User: An aspartate flanked by glutamates sits on a helix of my target, a UVR domain-containing protein from Dermacoccaceae. What does a nanobody need to bind there?

Target: MELEETLAQLRAALNEAMHDRDQPAVMALRTAISALQNAAAVPADGRGGSIEESPSGAGATDVPRHELTPHEVQFIIETEVDLREAEAASCERLGQHERAERLRAEADALAPWTT

Starting nanobody: QVQLVESGGGLVQPGGSLRLSCAASGFDFDVYIMNWVRQPPGKGLEWVSGINGIRKFTTYADSVEGRFTIIRDNDKKMVYLQMTSLKTEDTAVYYCAKDLPYPFLTRLELEEAVSEGQGTQVTVSS

Expert: That aspartate is D82, which meets the backbone of the binder's CDR2 loop, numbering each chain sequentially rather than by an antibody scheme. Every structure and outcome here is computed, and none comes from an assay. Each round compares a substitution with the parent sequence, the best design so far.

User: Binder R55 forms salt bridges with target E78 and E85, lies against V81 and D82, and makes a backbone hydrogen bond to D82. In your opinion, does R55Y push predicted affinity up or down?

Expert: Far down. No reliable binding pose emerges. Tyrosine has no positive charge, which this acidic patch probably needs.

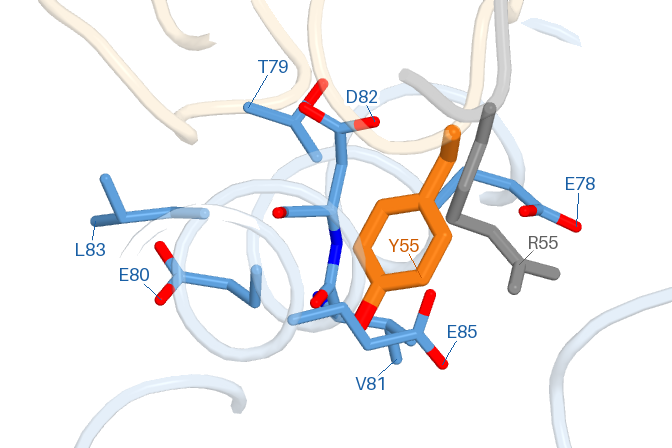
R55Y is laid onto the parent's pose, with the old side chain gray, the new one orange, and target residues including E78, D82 and E85 blue. Only one of the repeated predictions is pictured each time, with dashes for its possible hydrogen bonds; the text follows the consensus of the predictions, so the two can differ.

User: Is it correct to say that R55N, replacing the same salt-bridging arginine, outperforms the parent sequence in predicted binding?

Expert: No, it underperforms badly, and its placement is uncertain. Asparagine is polar, but presumably too short and too neutral to bridge two glutamates.

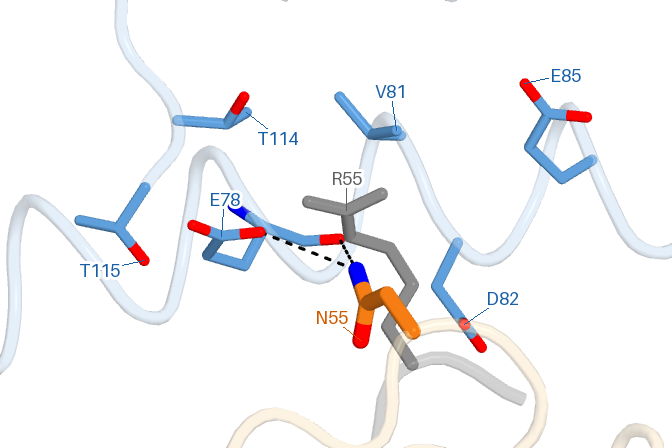
R55N is shown with target E78, V81, D82 and E85.

User: Binder D28, in CDR1, only grazes target S90 and R93. Does the D28Y variant hold on more tightly?

Expert: Seemingly not; its predicted grip loosens. The tyrosine hydrogen-bonds to R93, but the pose shifts and binder P103 loses target R47. Removing a negative charge near R93 may cost more than the new bond returns.

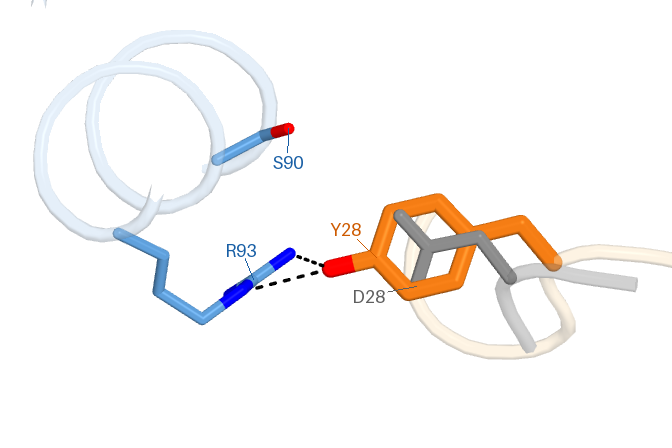
D28Y is shown with target S90 and R93.

User: Binder G53 makes a backbone hydrogen bond to target D82. Give me a call on G53A: keep, cut, or indifferent?

Expert: Cut; predicted binding worsens, with no dependable pose. The loop may need glycine's small size or backbone freedom to fit around D82.

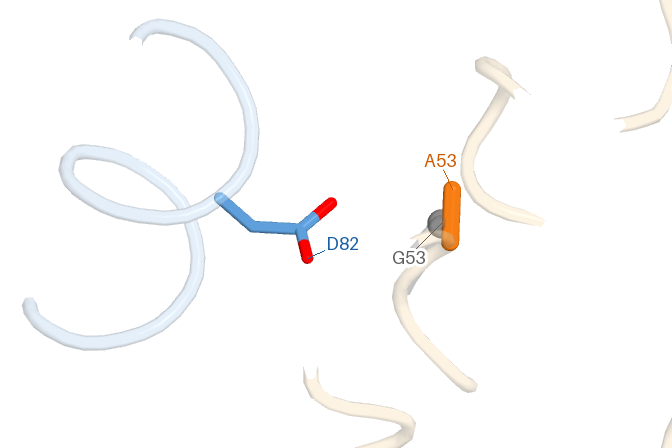
G53A is shown with target D82.

User: Binder I54 also bonds to target D82 through its backbone, and rests against E85 and A86. Does I54E disrupt the association?

Expert: Yes, modelled association is severely disrupted, and no convincing arrangement appears. A likely cause is that glutamate trades nonpolar packing for repulsion from D82 and E85.

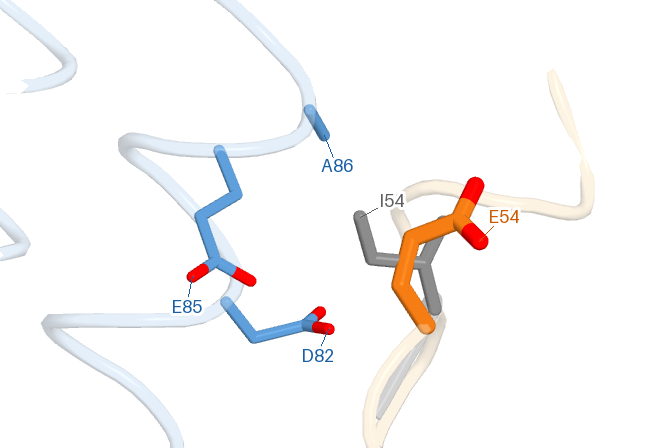
I54E is shown with target D82, E85 and A86.

User: Binder D30, in CDR1, just brushes target A86. What outcome would you anticipate for D30N?

Expert: A predicted improvement, so D30N enters the parent sequence. N30 still only brushes A86, while binder P103 loses target R47 and binder F104 loses target N38. These contacts don't explain the gain, though shedding negative charge near an acidic helix may help.

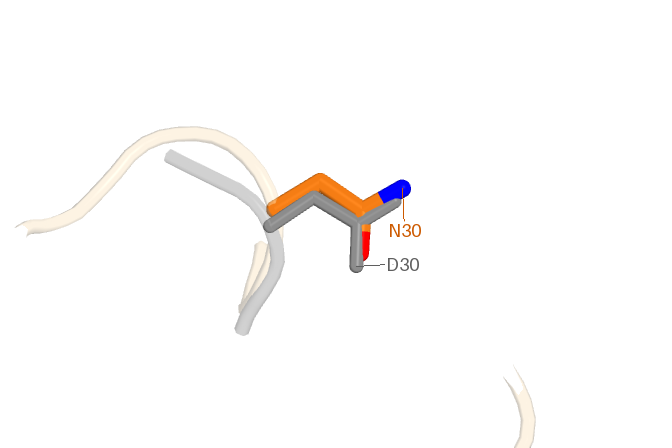
D30N is shown with no target residue close enough to draw.

User: In this new parent, binder R55 still pairs with target E78 and E85. Does R55N move expected affinity up or down here?

Expert: Sharply down again, without a trustworthy pose. D30N apparently cannot compensate for losing those salt bridges.

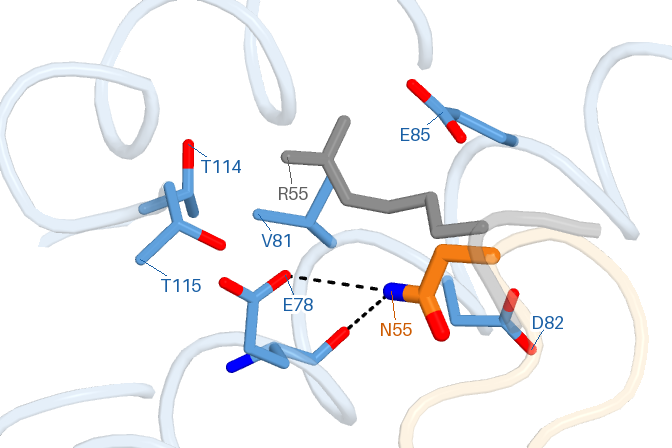
R55N appears beside target E78, V81, D82 and E85.

User: Binder N52, in CDR2, sits against target D82. Is it correct that N52S outperforms the parent sequence?

Expert: No, it is predicted to underperform by a wide margin. Its position on the target is unresolved. Serine may be too short to support the loop against D82.

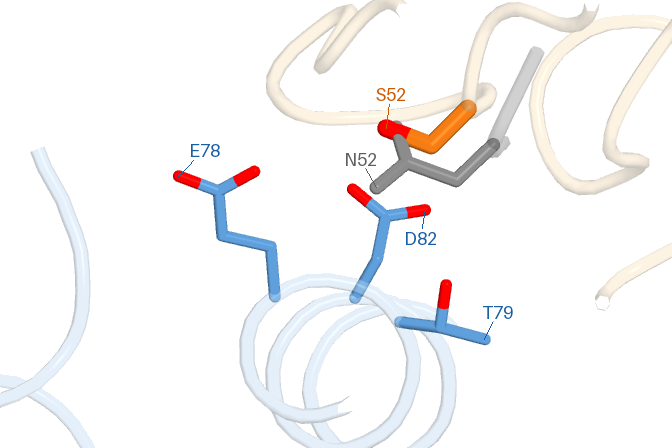
N52S is shown with target E78, T79 and D82.

User: Binder L105, in CDR3, scarcely reaches target G46. Does the L105P variant grip more tightly?

Expert: Seemingly yes, by prediction, and L105P is carried forward. The proline makes no lasting target contact, but binder P103 exchanges target A39 for L68 and E72. Proline restricts the backbone, so it may shape the loop to seat P103 better.

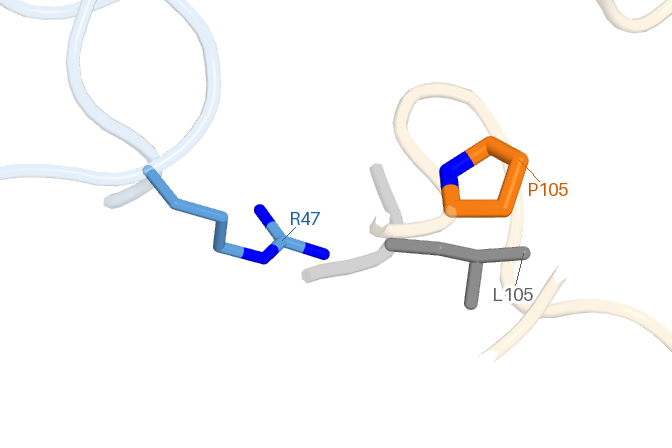
L105P is shown with target R47.

User: Back to binder R55, between target E78 and E85 and against V81. Is R55F a keep, a cut, or indifferent?

Expert: Cut; computed binding is far worse, with no credible pose. Phenylalanine offers a packing surface, but like tyrosine and asparagine it is uncharged, which points to the salt bridges as the missing ingredient.

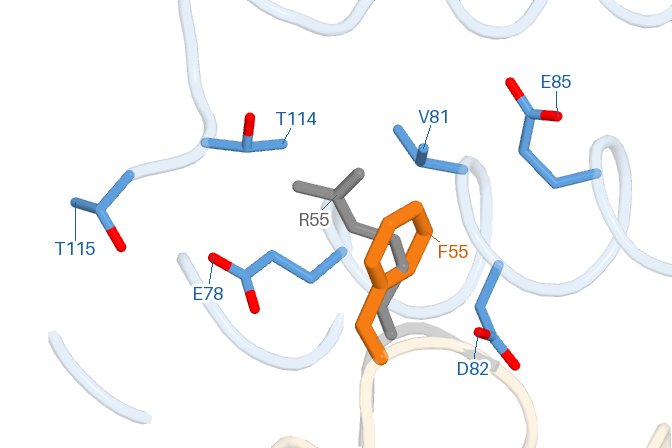
R55F is shown with target E78, V81, D82 and E85.

User: Does N52T, replacing the binder asparagine that leans on target D82, disrupt association?

Expert: Yes, predicted association weakens. T52 touches target F75 and D82, and binder R55 gains a hydrogen bond to the backbone of target T115. However, binder P103 slips from target L68 and E72 back to A39. Neither small hydroxyl side chain seems able to match asparagine's longer amide.

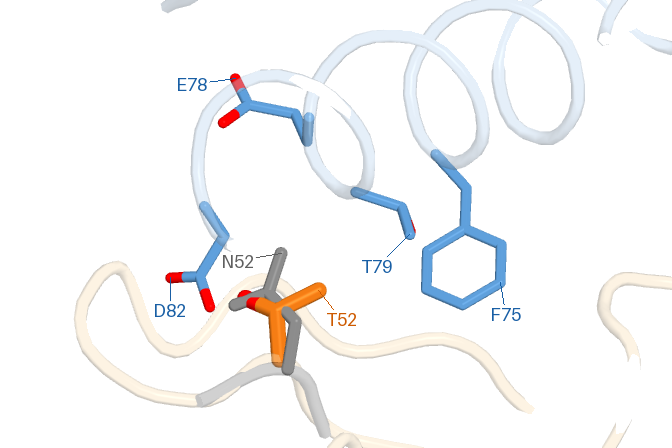
N52T is shown with target F75, E78, T79 and D82.

User: Binder I33, in CDR1, contacts target F75 and T79. What would you anticipate from I33V?

Expert: Better predicted binding, so I33V joins the parent sequence. Valine keeps F75 and gives up T79, which binder N52 now touches and hydrogen-bonds. The smaller side chain plausibly makes room for that bond, outweighing a lost salt bridge between binder D28 and target R93.

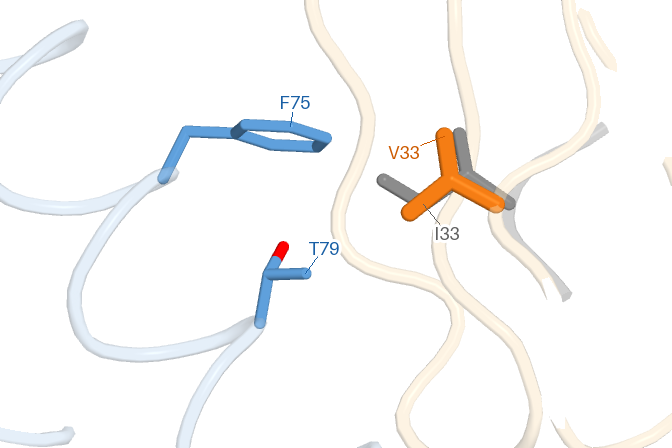
I33V is shown with target F75 and T79.

User: Binder T58, at the end of CDR2, makes a backbone hydrogen bond to target H71. Does T58Y push affinity up or down?

Expert: Far down, in the prediction. The backbone bond survives, while binder N52 loses its packing against target T79. The bulky ring might disturb the neighbouring fit, but the contacts hardly explain so large a drop.

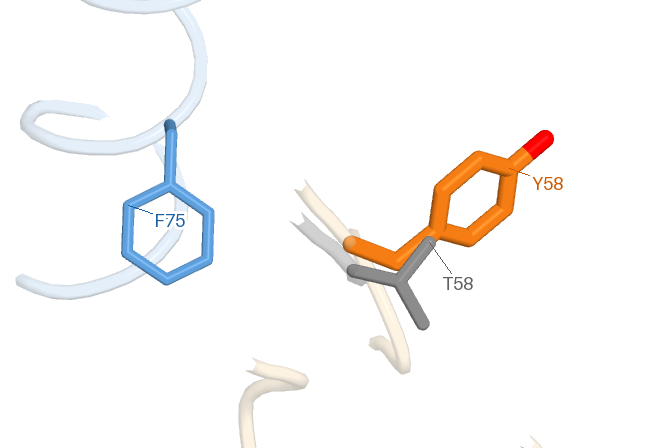
T58Y is shown with target F75.

User: Would it be correct to say that T58K, at the same backbone link to target H71, outperforms the parent sequence?

Expert: No, predicted performance is about on par, and the parent keeps threonine. The H71 bond persists. A backbone contact can probably tolerate a flexible lysine more easily than a rigid ring.

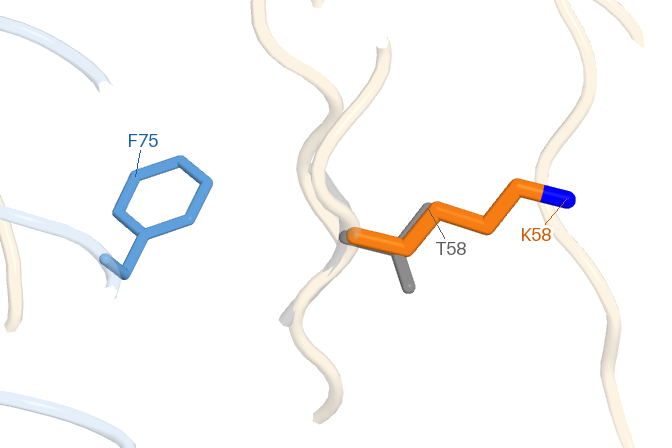
T58K is shown with target F75.

User: Binder I54 lies against target E85 and A86, its backbone bonded to D82. Does the I54L variant hold on more tightly?

Expert: Seemingly not; its modelled grip loosens. Leucine keeps all those contacts, so they don't account for the decline. Isoleucine's branching near the backbone, which leucine and glutamate both lack, may suit this loop.

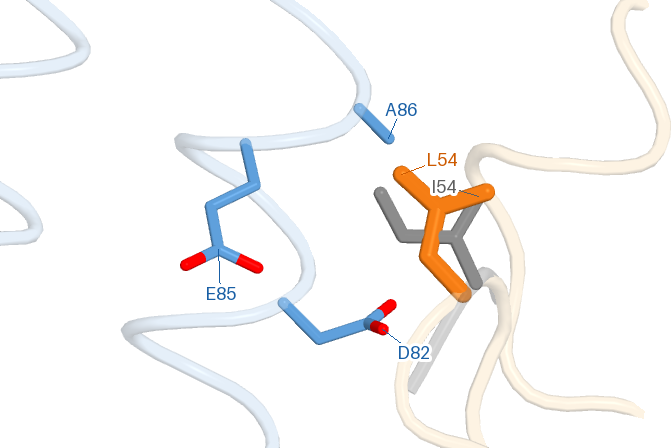
I54L is shown with target D82, E85 and A86.

User: Which design ranks best overall?

Expert: The one carrying D30N, I33V and L105P. It is predicted to bind far better than the start, with a confidently modelled interface.

Its sequence: QVQLVESGGGLVQPGGSLRLSCAASGFDFNVYVMNWVRQPPGKGLEWVSGINGIRKFTTYADSVEGRFTIIRDNDKKMVYLQMTSLKTEDTAVYYCAKDLPYPFPTRLELEEAVSEGQGTQVTVSS

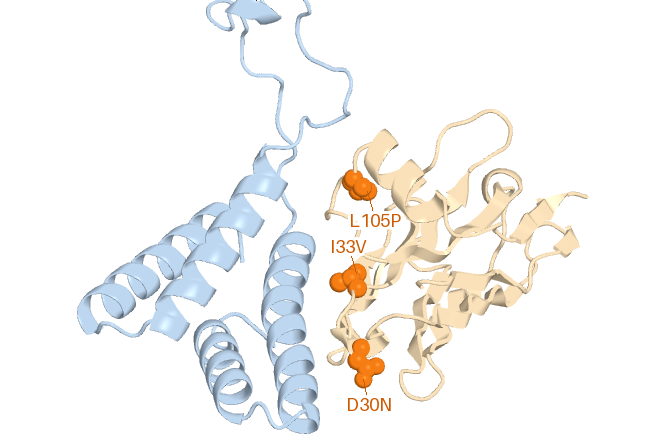
The whole final complex shows the target in pale blue and the binder in pale orange, with side chains that differ from the start as orange spheres.

User: So what does this target want from a binder?

Expert: The predictions favor a CDR2 loop whose backbone at positions 53 to 55 hydrogen-bonds to target D82. That loop does best with asparagine at 52 reaching target T79, glycine at 53, isoleucine at 54 against target E85 and A86, and arginine at 55 bridging target E78 and E85.

Binder V33, F57, T59 and Y102 surround target F75, and binder P103 and F104 extend the interface onto target loops, though of these only position 33 is varied here. The predictions prefer valine to isoleucine there, along with neutral asparagine at 30 and proline at 105.

On the binder, they argue against uncharged replacements at 55, glutamate or even leucine at 54, alanine at 53, serine or threonine at 52, and tyrosine at 28 or 58.